A nanobody against a bacterial nucleotidyltransferase domain

The target, from a bacterial nucleotidyltransferase domain-containing protein, has the sequence: MLDKETVVKLAERYALEVVKMLNPQAVVLFGSYAKGTAKVDSDIDIAVILNDFTGDYLEIYKQLYRLRRNISADIEPVLLDSSRDDSGFVAEVLKTGQILGTHSN

The starting binder, a nanobody of 118 residues, has the sequence: QVQLVESGGGLVQPGGSLRLSCAASGFTFGIRFMIWVRQAPGKGPEWIAYIHYDGTSKRDDSTKGRFTISRDNAKNTLYLQMTSLKPEDTALYYCARDVDEDDRFGYRGPGTQVTVSS

Here is the predicted structure of the unmutated complex.
């Protein structure tokens, strides 16, 4: 298990590259590392939150997985759209996660 | 831990239909991008269709509209409805959570064999 300080540094590096590539509404560390319940083989869950995305999800996911290759293979990106939050998951991630970047910075 | 288990494959005659299922566990299925991939003997993997958590889906043009992806988030299950099957559809079919067949941990199942033969 990576310690949380190391995970946050890796996640911040990843978020910087994602902001350059997509300028998303937010990039958020969530899941077990954000909650403090991580185990030896836990993923680094990173939400990439867009607003009203109209492009091709497959092409964006390919780019998101390519970006992690130079940072950490434990990074698991999840592409979310705040305009389509029927389940409330985007709102929960924004409330409970660790915000790593936003589109206005 | 992440598990994906495919089912529904088998031997079918040309023109037949099959519905593949992918049972998921060990992760929050309802928020994940999911994809069906196939691999024919002697060929590399070929994506077939994807579906995002909001129901947005796309299928590869090579199947000419014969395959339809769907999901049931309440059952943690992904589906592929295949119709008008042809011998060239013979392949190992598997579902995946990682879209780029990621070199580290492309979480995918062991697959289910589809064989289209008279």
């Amino acid at each position: 298990m990576l310690d949380k300080e190391t995970v946050v540094k890796l996640a911040e590096r990843y978020a910087l590259e994602v902001v350059k590539m997509l300028n998303p509404q937010a990039v958020v560390l969530f899941g077990s590392y954000a909650k403090g319940t991580a185990k030896v083989d836990s993923d680094i869950d990173i939400a990439v939150i867009l607003n009203d995305f109209t492009g091709d999800y497959l092409e964006i996911y390919k780019q998101l997985y390519r970006l992690r290759r130079n940072i950490s293979a434990d990074i698991e990106p999840v592409l979310l759209d705040s305009s389509r939050d029927d389940s409330g998951f985007v709102a929960e991630v924004l409330k409970t996660g660790q915000i790593l970047g936003t589109h206005s910075n | 831990q992440v598990q994906l288990v495919e089912s529904g494959g088998g031997l079918v005659q040309p023109g037949g239909s099959l519905r593949l299922s992918c049972a998921a566990s060990g992760f929050t299925f309802g928020i994940r991008f999911m994809i069906w991939v196939r691999q024919a003997p002697g060929k590399g993997p070929e994506w077939i269709a994807y579906i995002h958590y909001d129901g947005t889906s796309k299928r590869d043009d090579s199947t000419k509209g014969r395959f339809t992806i769907s999901r049931d988030n309440a059952k943690n299950t992904l589906y592929l409805q295949m119709t008008s099957l042809k011998p060239e559809d013979t392949a190992l079919y598997y579902c995946a959570r990682d879209v780029d067949e990621d070199d580290r941990f492309g979480y995918r199942g062991p697959g289910t064999q589809v064989t289209v033969s008279s």

The site includes a helical face bearing target Tyr57, Leu58, Tyr61, Lys62 and Tyr65, a strand running through Glu76, Leu79 and Leu80, and the rings of Phe30 and Phe89. Target Asp43, Asp45, Asp56 and Arg84 offer charged partners. The binder meets this surface with all three of its CDR loops. Residues are numbered sequentially along each chain, not by an antibody scheme. Every structure and binding outcome here is computed, and none is measured.

The first trial makes Tyr53Lys in CDR2. Following this mutation, the binder is predicted to hold the target about as tightly as before. Binder Tyr53 rests on target Leu80 and hydrogen bonds to the backbone of Asp81 and Arg84. Lysine lies against target Leu80 and Phe89 and bonds to Ser87, so its long carbon chain may stand in for the ring. The starting design remains the running best.

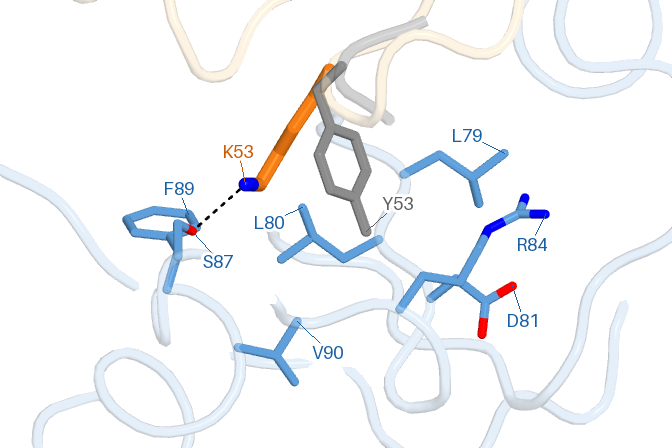
Tyr53Lys, with the old side chain in gray, the new in orange, and target residues including Leu80, Ser87 and Phe89 in blue. The close-ups each come from a single predicted structure, whose polar contacts are dashed; the text goes by what most predictions agree on, which may be fewer bonds.

With Asp98His in CDR3, predicted affinity increases. The aspartate touches and hydrogen bonds to target Tyr65, but sits near the like charge of target Glu76. Histidine stays against Tyr65 and bonds to target Arg68, while binder Glu101 gains a salt bridge to target Arg66. Relief of charge repulsion probably contributes, and the mutation is carried forward.

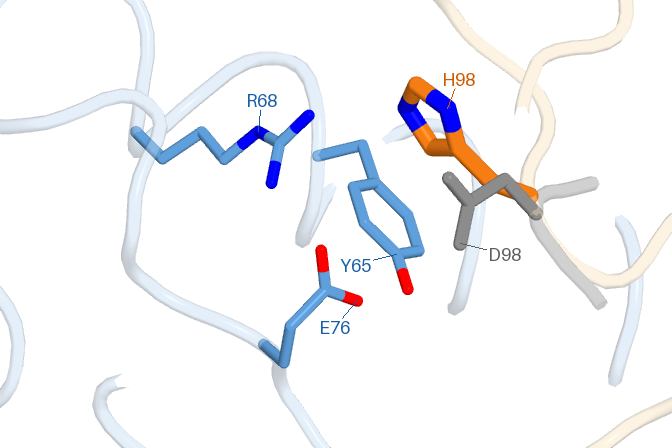
Asp98His with target Tyr65, Arg68 and Glu76.

If Thr56Ile in CDR2 and His98Phe in CDR3 are introduced together, the target is expected to find the binder a far tighter partner. Binder Ile56 keeps threonine's contact with target Tyr57 and also reaches Arg84. Binder Phe98 gives up the bond to target Arg68 and settles among Leu58, Tyr61, Lys62 and Tyr65, its backbone bonding to Tyr65. Both changes plausibly bury more nonpolar surface, though this trial cannot divide the credit. Both join the running best.

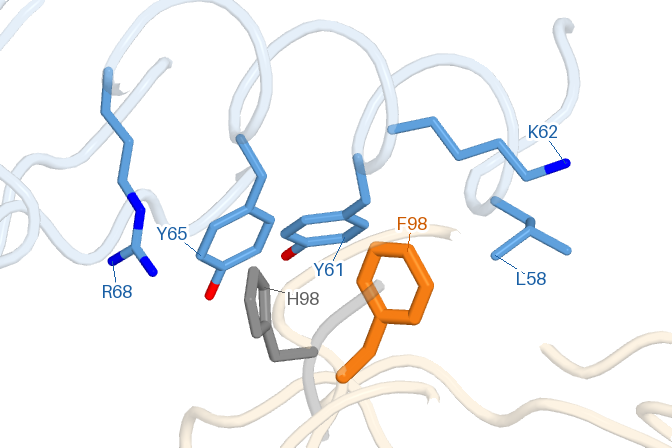
His98Phe with target Leu58, Tyr61, Lys62, Tyr65 and Arg68.

Bearing Ile56Thr, the binder is predicted to bind less strongly. Threonine still touches target Tyr57 but no longer meets Arg84. This reversal isolates a contribution from binder Ile56, whose larger nonpolar side chain seems better able to span the two. Isoleucine stays.

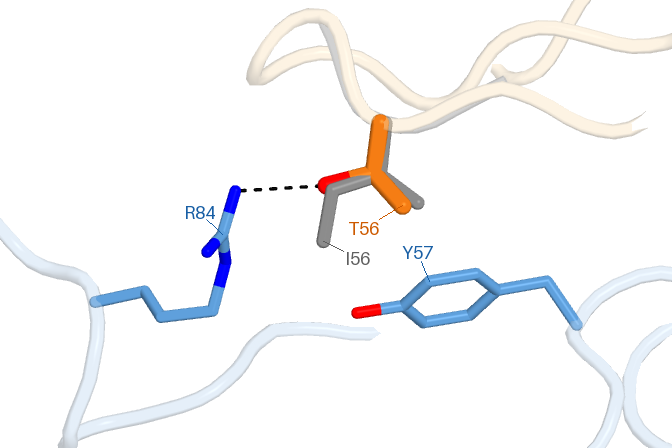
Ile56Thr with target Tyr57 and Arg84.

Following Phe98Pro and Glu101Leu in CDR3, modelled binding is far weaker. Proline only grazes target Tyr65 and has no amide hydrogen to donate to a backbone bond. Binder Leu101 lies against target Lys62 and Arg66 but cannot keep glutamate's salt bridge to the latter. Either loss could matter, and neither mutation is kept.

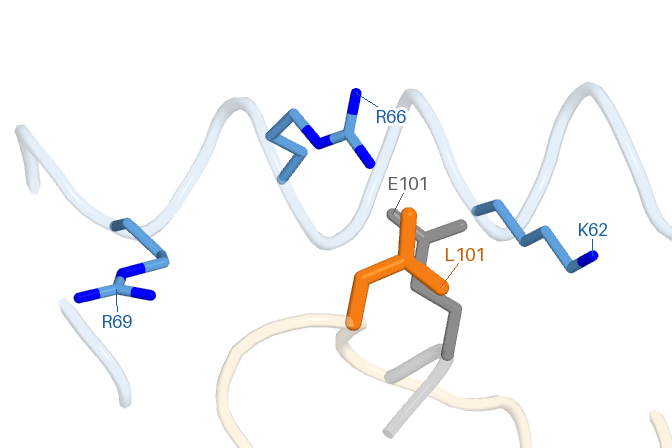
Glu101Leu with target Lys62, Arg66 and Arg69.

With Phe33Leu in CDR1 and Val99Ile in CDR3, computed affinity decreases. Leucine touches the same target residues as the ring did, Tyr57, Leu58 and Tyr61, while binder Ile99 loses valine's contact with target Tyr65 and finds no stable replacement. Binder Arg32 also loses its salt bridge to target Asp43. Either substitution may disturb the fit, and the pair is dropped.

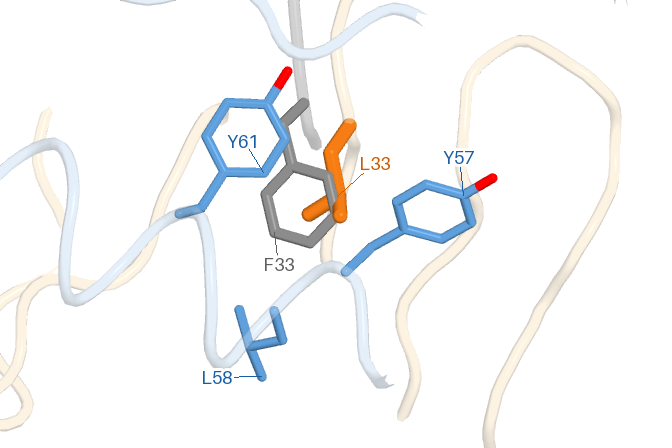
Phe33Leu with target Tyr57, Leu58 and Tyr61.

If His52Gln is made in CDR2, the binder becomes a tighter partner in the prediction. Glutamine, like histidine, rests on target Tyr57 and hydrogen bonds to Tyr61 and the backbone of Leu79, though it no longer packs against Tyr61. The contacts alone do not explain the gain, but a flexible amide may make the same bonds with less strain. Gln52 enters the running best.

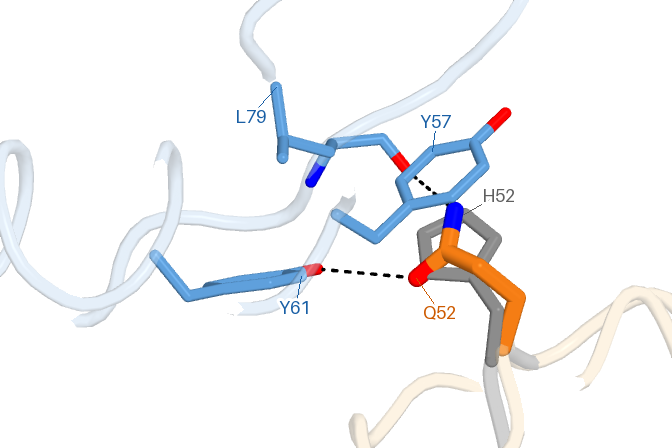
His52Gln with target Tyr57, Tyr61 and Leu79.

Bearing Gln52Trp, the binder is expected to bind much less strongly. The indole spreads over target Tyr57, Leu79, Leu80 and Asp81 and loses the bond to Tyr61. Salt bridges from binder Arg32 to target Asp43 and from binder Asp100 to target Arg69 also disappear. Despite its added contacts, the bulky ring may shift the binder on the site. Glutamine is retained.

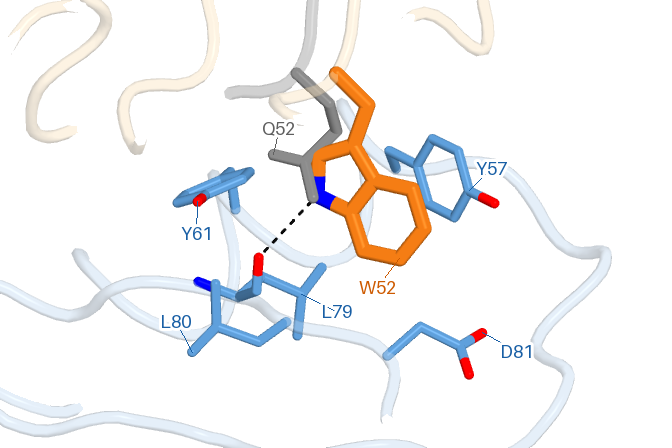
Gln52Trp with target Tyr57, Tyr61, Leu79, Leu80 and Asp81.

Following Phe33Val, the binder is predicted to hold the target far less tightly. Phenylalanine spans target Tyr57, Leu58 and Tyr61, whereas valine reaches only Tyr61. A nonpolar side chain apparently also needs enough size to cover this patch, and Phe33 stays.

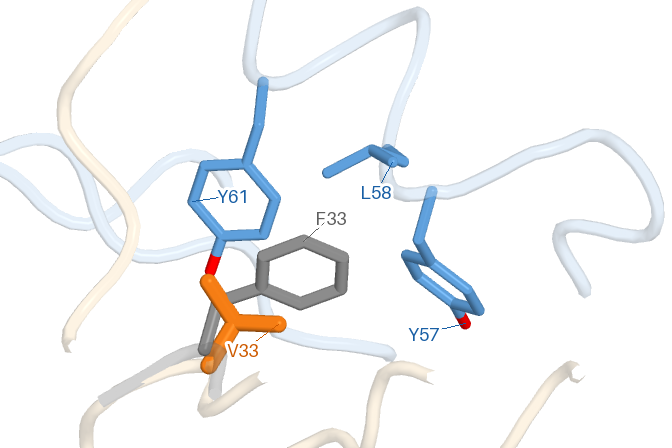
Phe33Val with target Tyr57, Leu58 and Tyr61.

With Ile31Phe in CDR1 and Asp102Tyr in CDR3, predicted affinity is roughly maintained. Binder Phe31 keeps isoleucine's contacts with target Phe30 and Phe89 and adds Asp45 and Val78. Binder Tyr102 trades a salt bridge with target Arg69 for a glancing touch. A gain may offset a loss, or both may be unimportant. The running best is unchanged.

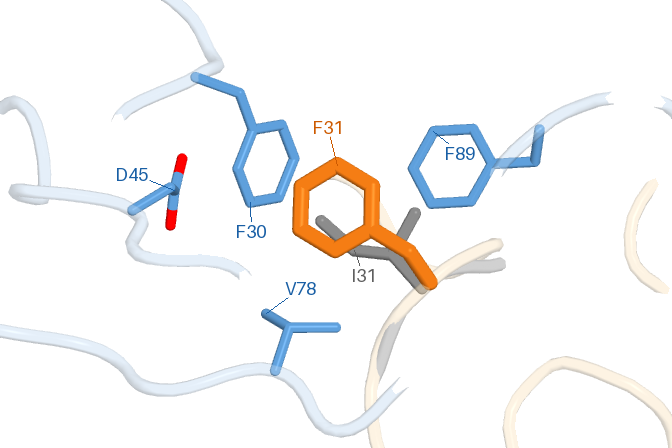
Ile31Phe with target Phe30, Asp45, Val78 and Phe89.

If Tyr50Arg in CDR2 and Glu101Asp in CDR3 are introduced, the target is expected to find the binder a much looser partner. Binder Tyr50 lies across target Asp56, Tyr57 and Leu58, bonding to Asp56 and the backbone of Tyr57. Arginine pairs with Asp56 and touches Leu58, but lets go of Tyr57. The shorter binder Asp101 loses glutamate's salt bridge, which in the running best is to target Lys62. The new charge pair seems not to repay these losses, and both mutations are discarded.

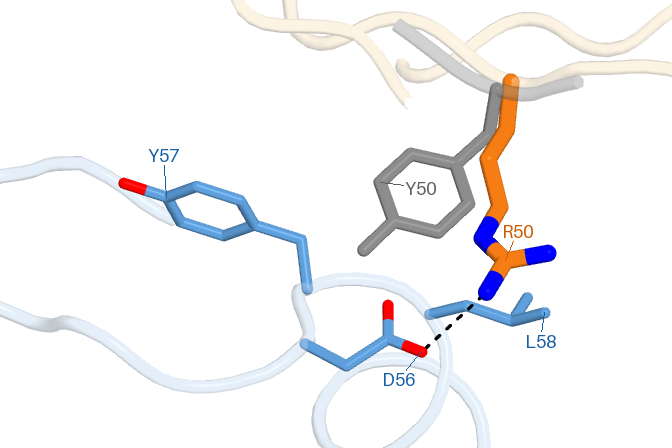
Tyr50Arg with target Asp56, Tyr57 and Leu58.

Bearing Tyr53Asp, the binder has far weaker computed binding. In the running best, the tyrosine leans on target Leu80 and Phe89, while aspartate scarcely reaches Leu79 and Leu80. Since lysine is tolerated here in the starting design, the likely need is for enough hydrocarbon to cover this nonpolar patch, which a short carboxylate lacks. Tyr53 is kept.

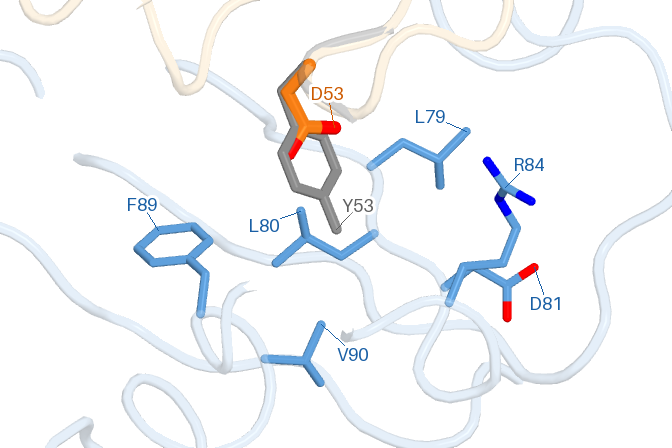
Tyr53Asp with target residues including Leu79, Leu80 and Phe89.

Following Tyr50Ile and Phe98Trp, the binder is predicted to bind much less tightly. Isoleucine retains only the contact with target Leu58 and makes none of tyrosine's hydrogen bonds. Tryptophan lies against target Tyr65 and Arg68, leaving Leu58, Tyr61 and Lys62, perhaps because it is too large for phenylalanine's place. Binder Phe33 also slips off target Tyr57 and Leu58. The loss cannot be assigned to one mutation, and neither is adopted.

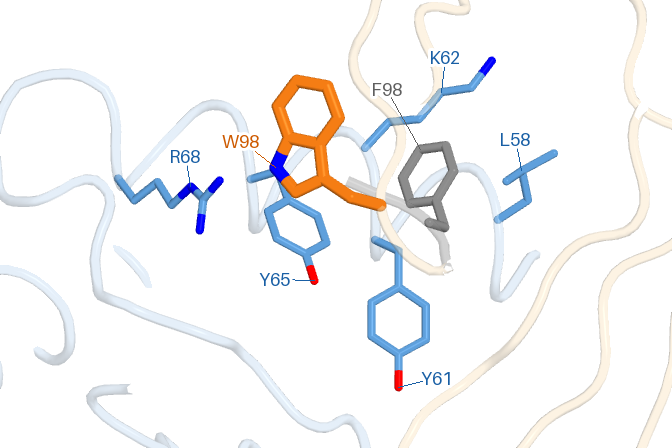
Phe98Trp with target Leu58, Tyr61, Lys62, Tyr65 and Arg68.

With Ile56Leu, modelled affinity stays about level. Leucine meets target Tyr57 and Arg84 as isoleucine does, suggesting that nonpolar bulk matters more here than branching. Binder Gln52 loses its bond to target Tyr61 at no evident cost. The running best keeps Ile56.

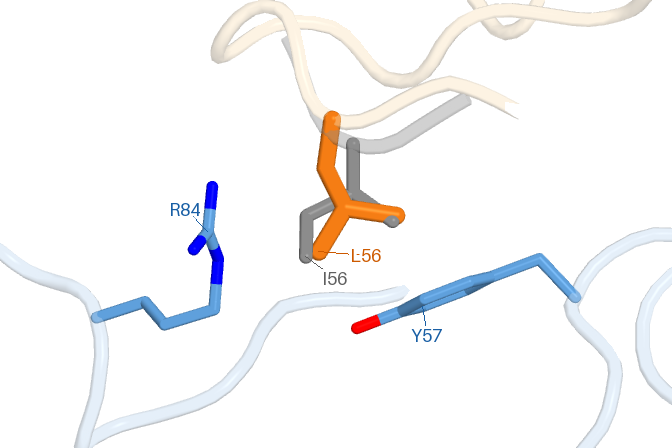
Ile56Leu with target Tyr57 and Arg84.

If Tyr50Val and Phe98Val are made together, the binder is predicted to be a far looser partner. Binder Val50 touches only target Leu58, and binder Val98 only target Tyr65. The hydrogen bonds at both positions are gone. Two small side chains probably leave much of the helical face uncovered, though their separate costs are unknown. Both aromatic residues stay.

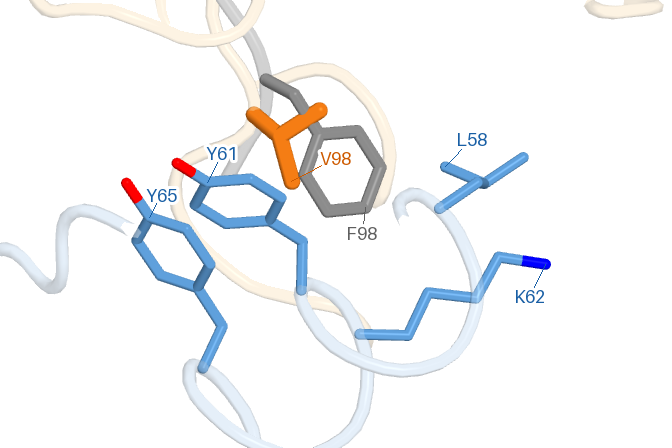
Phe98Val with target Leu58, Tyr61, Lys62 and Tyr65.

Bearing Ile31Thr and Phe98Glu, the binder is expected to bind far less strongly. Threonine keeps the contact with target Phe89 but loses Phe30. Glutamate touches target Tyr65 and pairs with Arg68, but gives up the ring's other contacts and returns a negative charge to the neighborhood of Glu76. Lost packing and renewed repulsion may both contribute, and the pair is set aside.

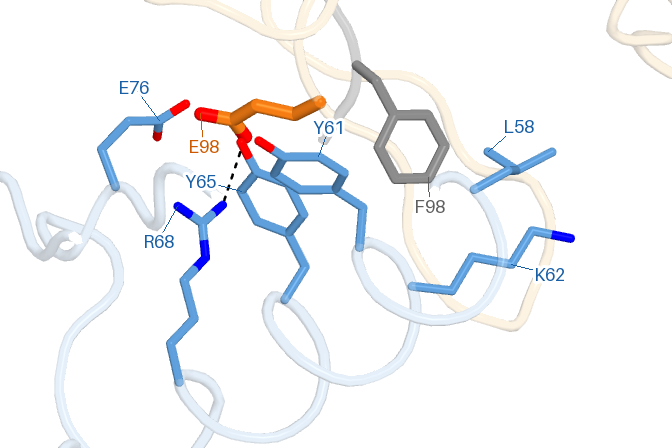
Phe98Glu with target residues including Tyr65, Arg68 and Glu76.

Following Phe33Arg, predicted binding is much weaker. Like valine, arginine keeps the contact with target Tyr61 but loses Tyr57 and Leu58. Binder Gln52 also loses its bonds to target Tyr61 and Leu79, and binder Phe98 parts from target Leu58. A long, charged side chain appears to be a poor substitute for the ring and may unsettle its neighbors. Phe33 is retained.

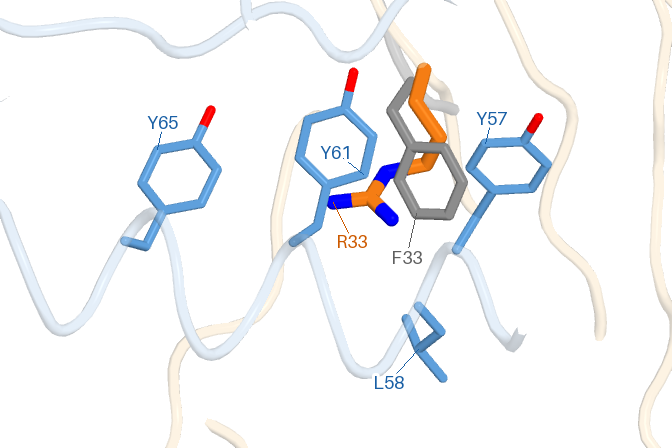
Phe33Arg with target Tyr57, Leu58, Tyr61 and Tyr65.

The best design overall carries His52Gln, Thr56Ile and Asp98Phe. It is predicted to bind far more tightly than the starting binder, through a confidently modelled interface, and has the sequence: QVQLVESGGGLVQPGGSLRLSCAASGFTFGIRFMIWVRQAPGKGPEWIAYIQYDGISKRDDSTKGRFTISRDNAKNTLYLQMTSLKPEDTALYYCARFVDEDDRFGYRGPGTQVTVSS

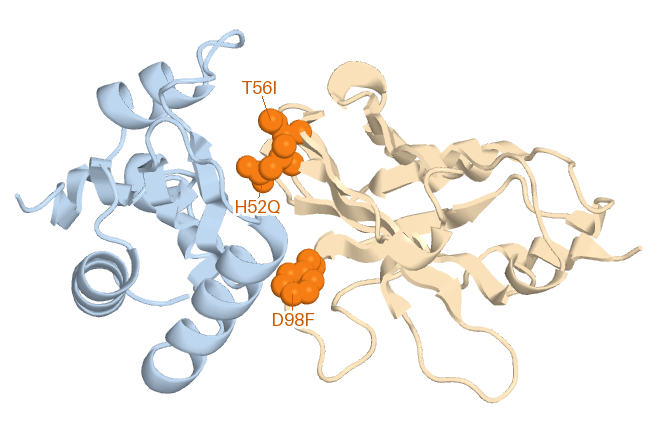
The final complex, with the target in pale blue, the binder in pale orange, and side chains that differ from the start as orange spheres.

The predictions favor a binder that covers the target's helical face, from Tyr57 to Tyr65, with fitted aromatic side chains: binder Phe33, Tyr50 and Phe98. Single mutations support Phe33 directly, whereas the case for Tyr50 and Phe98 rests on paired ones. Beside this core, they favor a modest hydrogen-bonding residue such as glutamine at binder position 52, isoleucine or leucine at 56, and a side chain at 53 long enough to lie on target Leu80 and Phe89. Salt bridges surround these contacts, with binder Arg32, Lys58 and Arg97 meeting target acids and the acidic stretch of CDR3 meeting target Lys62 and Arg69, though their individual worth is untested.

The predictions disfavor valine or arginine at binder position 33, the bulk of tryptophan at 52, a short acid at 53, threonine at 56, and a negative charge at 98 near target Glu76. Designs that gain a salt bridge while giving up aromatic packing on the helix are computed to bind much more weakly.